Target, a type II toxin-antitoxin system RelE/ParE family toxin: MPRHKDVVFVGSALRDLRAFPEDARRAAGFQLDLLQQGEQPYDCRSVKTIGPGVFEIRIHEDSGAFRVFYVVRRPAVIYVLHAVRKTTRKTEARDIELARARYQEAGSRHD

Starting nanobody (VHH): QLQLQESGPGLVKPSETLSLTCTVSGGSVNSRGGYWGWIRQPPGKGLEWIGHIYFNGKTYYNPSLENRVTISVDTSKNQFSLKLSSVTAADTAVYYCARREFVSPTVTHRGQGTLVTVSS

This is the structural model for those sequences.
Amino acid sequence: MPRHKDVVFVGSALRDLRAFPEDARRAAGFQLDLLQQGEQPYDCRSVKTIGPGVFEIRIHEDSGAFRVFYVVRRPAVIYVLHAVRKTTRKTEARDIELARARYQEAGSRHD
Amino acid sequence: QLQLQESGPGLVKPSETLSLTCTVSGGSVNSRGGYWGWIRQPPGKGLEWIGHIYFNGKTYYNPSLENRVTISVDTSKNQFSLKLSSVTAADTAVYYCARREFVSPTVTHRGQGTLVTVSS
């Protein structure tokens, strides 16, 4: 097996990611795999309102626009906090609040 | 069902190039949902990752091997390959080709493996 950072999906994040249309799911998977290799996703930005070190991967496909929120914890674990299709500004607020709750949950884990 | 089968010479002389091919059936080598890779297991030792290649041609190689390794894809034959140059006895191992799916709950797929012996 390659030496990769581990990926941990918090709450329903894996189920939500799997529910993306195929093009978006594959794009998200590729971006997460780049992270595991120690590379940066092609289009990501910091989301400090969720917590220190939290980023969102921005995915734009024919099927729509999507976001995957994650944080990297030492020594080498990637916590995927939330995966969501962008629809409205209100959805964005709920998504940030959910990601924040999961960020706090991930911080209480000792792994 | 996706199946992978290694092929190539089982005996390679020192300083020559080890060349293996993996034939993919039940799926496309161009599939975007994962990557194709090579791993090996030297006698009596654990598995060692050699490298892998993505649908877009990007490759990642084990740093200890990276100057000797080339992985490539032949879409016309639905195959991907490994070339490992300048081999020594330390390169004797069972070599496996493999598929990793992204984000999916799928099991990693591997070939049966092929023993390659480097002998002077």

The site centred on a target helix carrying R26, G29, F30, D33 and Q37, with the N-terminal M1, P2 and H4, the helical L17, and the loop residues E39 and Y42 around it. Numbering is sequential along each chain and follows no antibody scheme.

In the starting design, binder Y35 (CDR1), Y54 (CDR2), R100 and F102 (both CDR3) converged on target D33, with R100 forming a salt bridge. Binder Y54, F55 and F102 lay against target F30, while framework W49 and CDR2 H52 met the target's N-terminus. All structures and outcomes were computed, so the binding verdicts describe predicted interface quality without experimental support. Each candidate was made from the best design so far, called the parent, and compared with it.

Candidate 1 carried P105E in CDR3, where the proline only grazed target R18. Predicted binding with P105E worsened sharply, and the edit was dropped. The variant had no reliable placement on the target. So slight a contact could hardly explain the loss; the proline's rigid backbone may have helped to shape the loop.

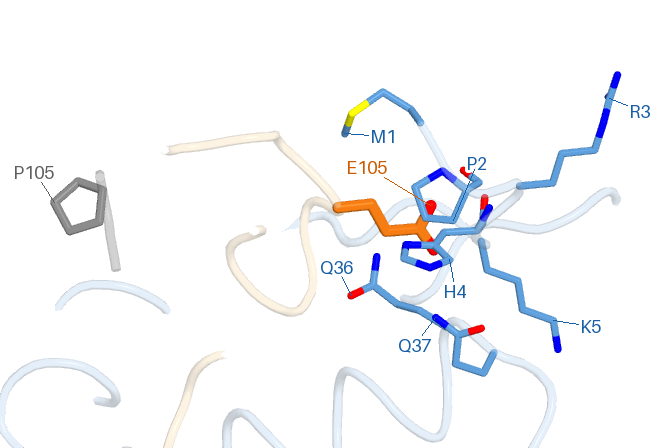
P105E laid onto the parent's pose near target M1 to K5, Q36 and Q37, with the old side chain gray, the new one orange and target residues blue. In every panel, a dashed line is a polar contact in that particular model; the text counts only contacts that most of the models share.

Candidate 2 carried S31D in CDR1, replacing a serine that just reached target R26. The S31D variant was a keeper, predicted to bind far better, and became the parent. The aspartate formed a salt bridge with R26. Placing a negative charge beside the arginine probably turned a marginal contact into a useful one.

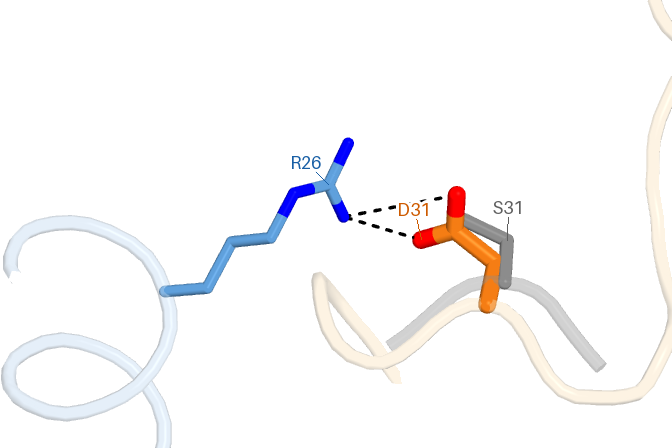
S31D beside target R26.

Candidate 3 carried Y54Q in CDR2. The tyrosine had rested against target F30 and D33 and hydrogen-bonded to D33. Under Y54Q, the modelled affinity fell steeply, and the parent stayed. No dependable pose emerged. Glutamine can donate a hydrogen bond, but it presumably could not match the reach and flat packing surface of the tyrosine.

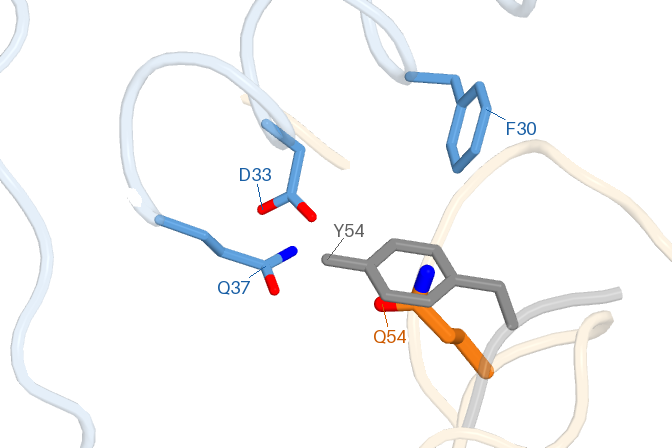
Y54Q with target F30, D33 and Q37.

Candidate 4 combined G33S in CDR1 with Y54R. The glycine had brushed target R26, and the tyrosine had spanned target F30 and D33. The effect on predicted target engagement was a large reduction, and neither edit was kept. The complex could not be modelled with confidence. Arginine's potential to pair with D33 did not rescue this variant, although its effect could not be separated from that of losing a flexible glycine.

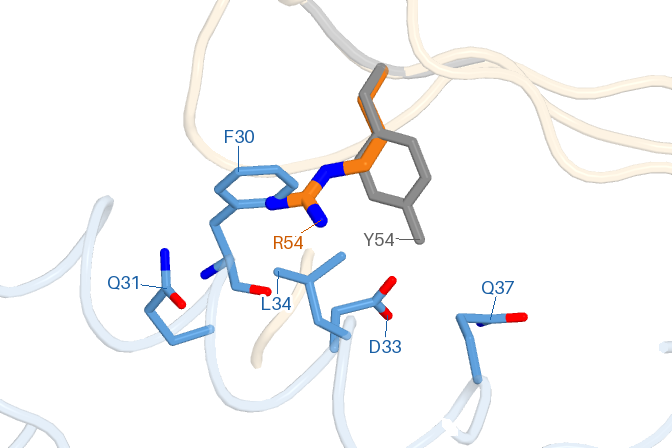
Y54R laid onto the parent's pose near target F30, Q31, D33, L34 and Q37.

Candidate 5 carried R32I in CDR1, where the arginine made only glancing contact with target R26. Computed binding with R32I became much worse, and the edit was set aside. There was no trustworthy pose, and the old contact did not explain the result. A branched, hydrophobic side chain may have suited the loop's shape or exposure poorly.

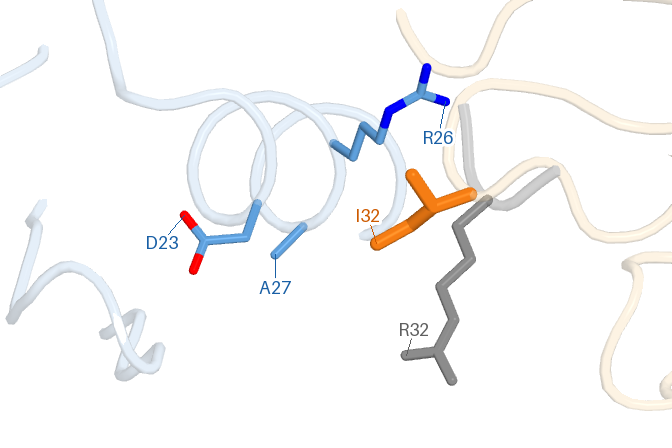
R32I laid onto the parent's pose near target D23, R26 and A27.

Candidate 6 carried N56R in CDR2, replacing an asparagine hydrogen-bonded to target Y42. The N56R variant was dropped, as it was predicted to bind far worse. Its position on the target was uncertain. A short polar side chain seemed to fit the distance to Y42, and the much longer, charged arginine probably did not.

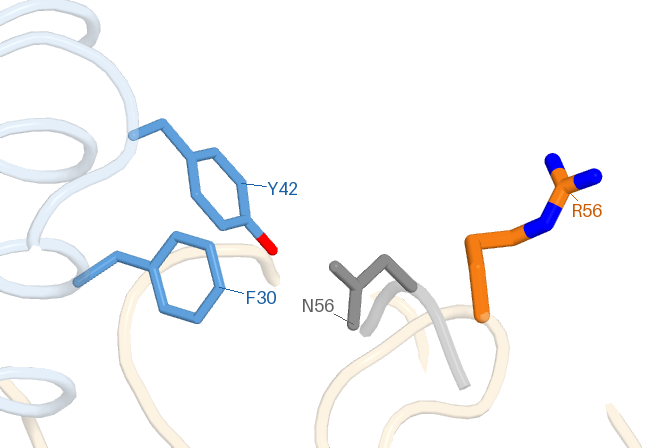
N56R laid onto the parent's pose beside target F30 and Y42.

Candidate 7 carried F102W in CDR3. The phenylalanine had lain across G29, F30 and D33 of the target helix. Under F102W, the expected affinity moved far downward, and phenylalanine was retained. No convincing bound arrangement was found. A glycine leaves a shallow hollow on a helix face, and the one at target G29 may have accommodated a phenyl ring better than the larger indole.

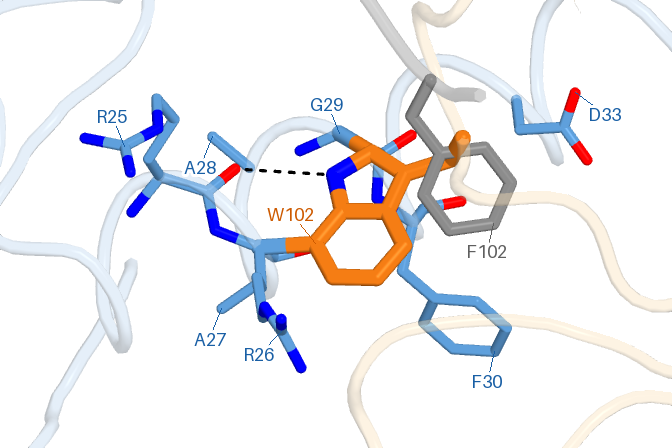
F102W against target R25 to F30 and D33.

Candidate 8 carried V103L in CDR3, where the valine leaned on target L17. Predicted target engagement improved relative to the parent, and V103L was carried forward alongside S31D. The leucine kept the L17 contact, reached target G29 and made a backbone hydrogen bond to target R18. Elsewhere, binder K58 lost its packing against target L34. The longer hydrophobic side chain likely filled the space between L17 and G29 more completely.

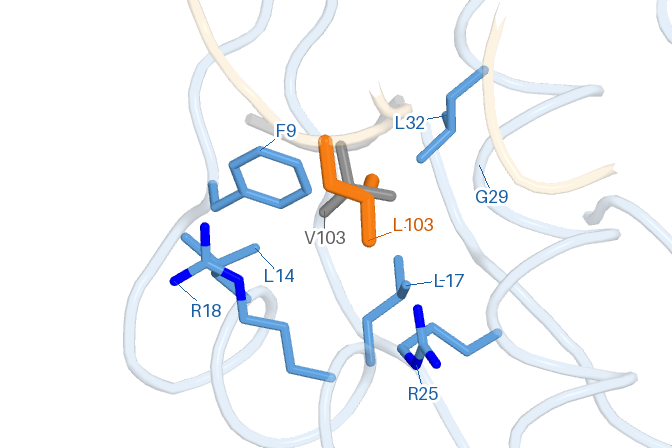
V103L among target F9, L14, L17, R18, R25, G29 and L32.

Candidate 9 combined F55R and N56H in CDR2. The phenylalanine had packed against target F30, and the asparagine had bonded to target Y42. Predicted binding with this pair worsened greatly, and the parent stood. Neither new residue held a steady contact, and the pose shifted. Binder R32 paired with target E61 and binder Y35 bonded to target D33 and Q37, but the hydrogen bonds from binder Y54 to target D33 and binder L103 to target R18 disappeared. Either edit, or both, may have loosened CDR2.

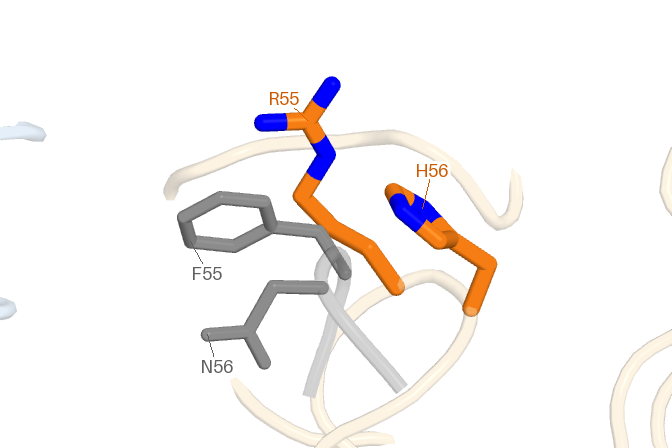
F55R and N56H with the parent laid onto the new pose and no target residue close enough to be drawn.

Candidate 10 combined D31S, a return to the starting serine, with Y60N in CDR2. The aspartate had been salt-bridged to target R26; the tyrosine had lain against target Q37 and E39 and hydrogen-bonded to E39. This variant was predicted to bind better and became the parent, with V103L still in place.

S31 again only skimmed target R26, while N60 kept a hydrogen bond to target E39. Binder K58 regained target L34, and binder V107 met target M1. Binder L103 moved onto target L32, giving up L17 and the bond to R18. The smaller residue at position 60 may have let the interface settle enough to offset the lost salt bridge, but neither edit was tested alone on that parent.

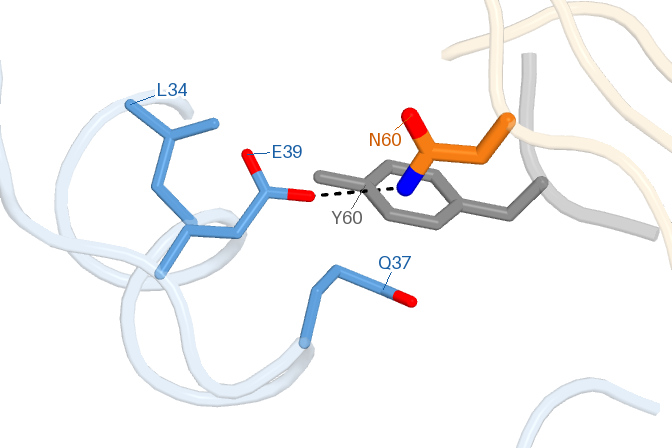
Y60N with target L34, Q37 and E39.

Candidate 11 combined Y35R in CDR1 with F102L in CDR3. Both old rings had touched target D33, and F102 had also covered target G29 and F30. Under these edits, the computed affinity dropped a long way, and both were discarded. R35 formed a salt bridge with target D33 and a hydrogen bond to target H4, whereas L102 touched only target R26 and G29. CDR2 gained other contacts, but binder N56 lost target Y42 and binder V107 lost target M1. The new polar contacts apparently did not make up for the aromatic packing, though neither edit could be singled out.

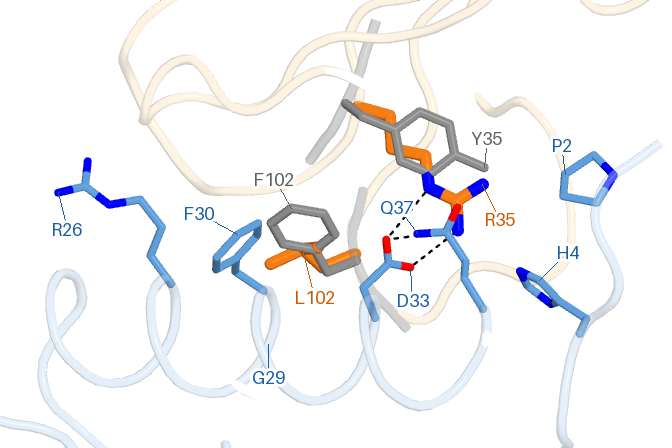
Y35R and F102L with target P2, H4, R26, G29, F30, D33 and Q37.

Candidate 12 carried Y54V, removing the CDR2 ring that met target F30 and the hydroxyl that bonded to target D33. Modelled target engagement was much reduced, and tyrosine stayed. Valine still touched F30 but offered no side-chain hydrogen bond. Binder R100 also lost its salt bridge to D33, and binder K58 and N60 lost contacts with target L34 and E39, respectively. New hydrogen bonds from binder S31 and Y35 did not compensate. Together with Y54Q, this suggested that the position needed packing and a well-placed donor at once.

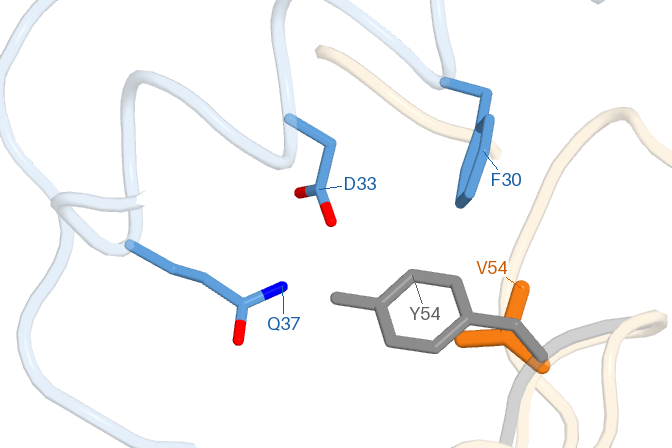
Y54V with target F30, D33 and Q37.

Candidate 13 carried N60F in CDR2, where the asparagine was hydrogen-bonded to target E39. Predicted binding with N60F worsened, and asparagine was retained. The ring packed against target Q37 and E39, as the earlier tyrosine had, but made no hydrogen bond. Binder L103 slipped from target L32 back to L17, and binder V107 left target M1. A polar partner probably suited the charged E39 better than a nonpolar ring did.

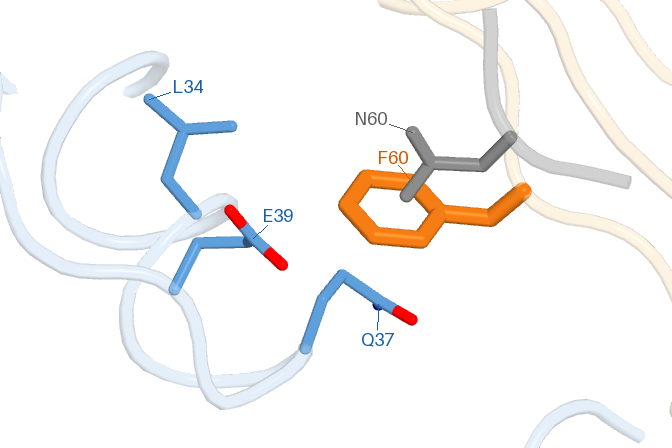
N60F with target L34, Q37 and E39.

Candidate 14 carried F102T, replacing the CDR3 ring that covered target G29, F30 and D33. The F102T variant was rejected, with far weaker binding expected. It could not be placed reliably. Threonine was probably too small and polar to cover this face of the helix. With tryptophan also disfavored, the position appeared to need a close match in size and shape.

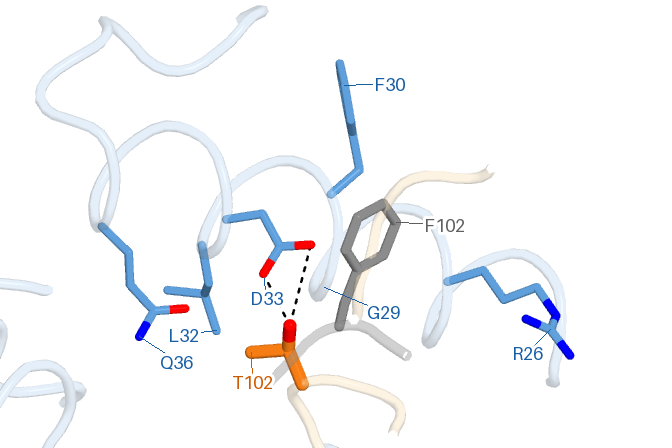
F102T with target R26, G29, F30, L32, D33 and Q36.

Candidate 15 carried T106N in CDR3, where the threonine lightly touched target M1. Under T106N, the predicted affinity moved downward, and the parent was unchanged. The asparagine found no lasting contact. Binder L103 traded target L32 for L17 and the backbone bond to R18, and binder N60 lost its bond to target E39. The cost seemed indirect, perhaps arising from a change in how CDR3 sat.

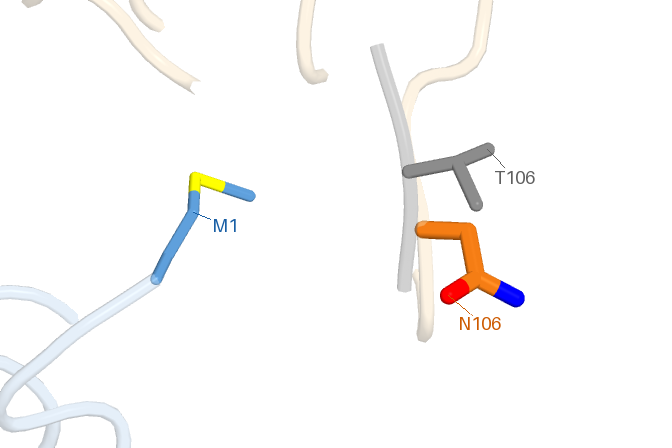
T106N beside target M1.

Candidate 16 carried N56Y, replacing the CDR2 amide that bonded to target Y42. Computed target engagement fell far below that of the parent, and the edit was dropped. The tyrosine packed against target F30 instead, and the pose shifted. Binder S31, R32 and K58 gained polar contacts, but binder Y35, Y54 and K58 lost their packing against target D33, F30 and L34, respectively. As with arginine, a bulky residue here probably disturbed the seating of CDR2.

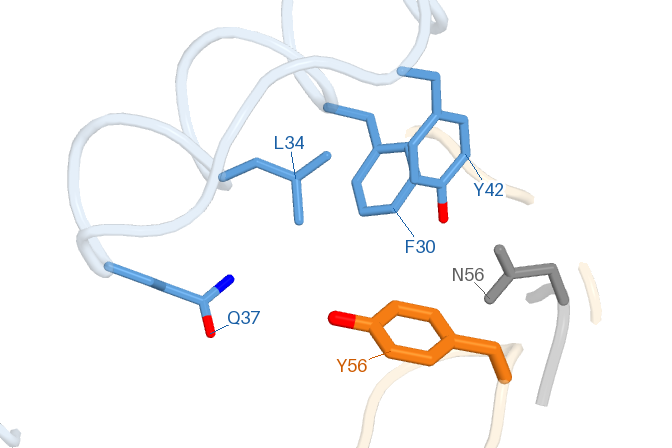
N56Y with target F30, L34, Q37 and Y42.

Candidate 17 combined F55Y and K58R in CDR2. The phenylalanine had touched target F30, while the lysine had lain along target L34 and formed a salt bridge with target E39. Predicted binding with the pair worsened sharply, and neither edit was kept. Both new residues preserved those contacts, and R58 added packing against E39. However, binder N60 lost its bond to E39, and binder L103 moved from target L32 to L17. These changes did not readily explain so large a loss or show which edit caused it.

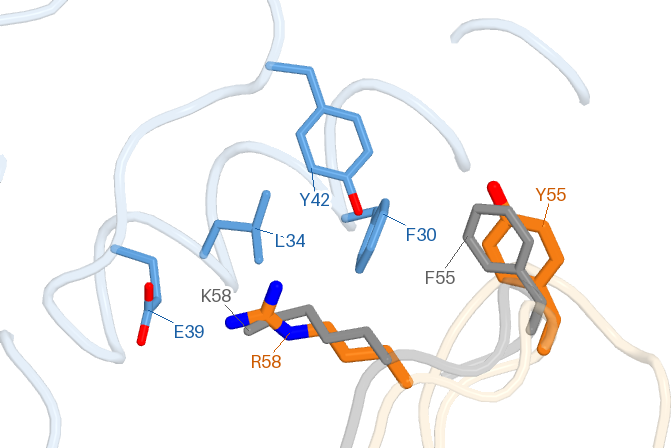
F55Y and K58R with target F30, L34, E39 and Y42.

The best design overall was candidate 10, which differed from the start by Y60N and V103L. It had a confidently modelled interface and was predicted to bind far better than the starting nanobody.

Final nanobody: QLQLQESGPGLVKPSETLSLTCTVSGGSVNSRGGYWGWIRQPPGKGLEWIGHIYFNGKTNYNPSLENRVTISVDTSKNQFSLKLSSVTAADTAVYYCARREFLSPTVTHRGQGTLVTVSS

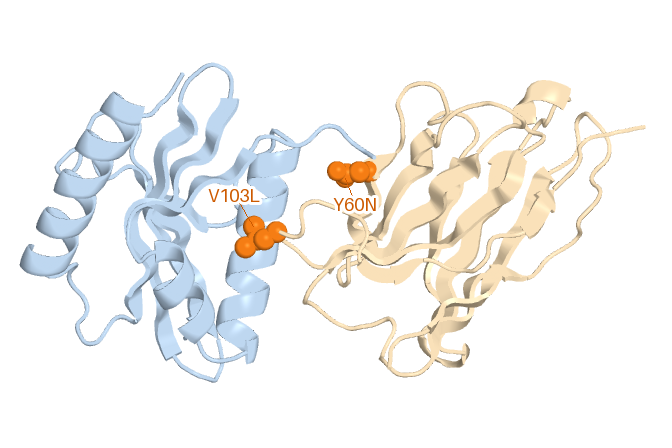
The whole final complex, with the target pale blue, the binder pale orange and the side chains changed by Y60N and V103L as orange spheres.

The predictions favored a binder that covered the target helix at G29, F30 and D33 with aromatic rings while giving D33 polar partners. On the binder, that meant phenylalanine at 102 and tyrosine at 54, supported by Y35, F55 and the R100 salt bridge, although those three were never edited alone. Toward the target loop, they favored short polar side chains, with binder N56 bonding to target Y42 and binder N60 to target E39, beside the salt bridge from binder K58. Leucine was preferred to valine at binder 103, near target L17 and L32, while binder W49, H52 and V107 covered the target's N-terminus. An aspartate at binder 31, facing target R26, helped greatly as a single edit, though the best design lacked it and it was never combined with N60.

The predictions disfavored resizing binder F102, replacing Y54, adding bulk at 56 or putting a nonpolar ring at 60, and even the conservative pair F55Y and K58R was costly. They also favored keeping binder R32, P105 and T106, where the replacements tried lowered predicted binding although the original residues scarcely met the target.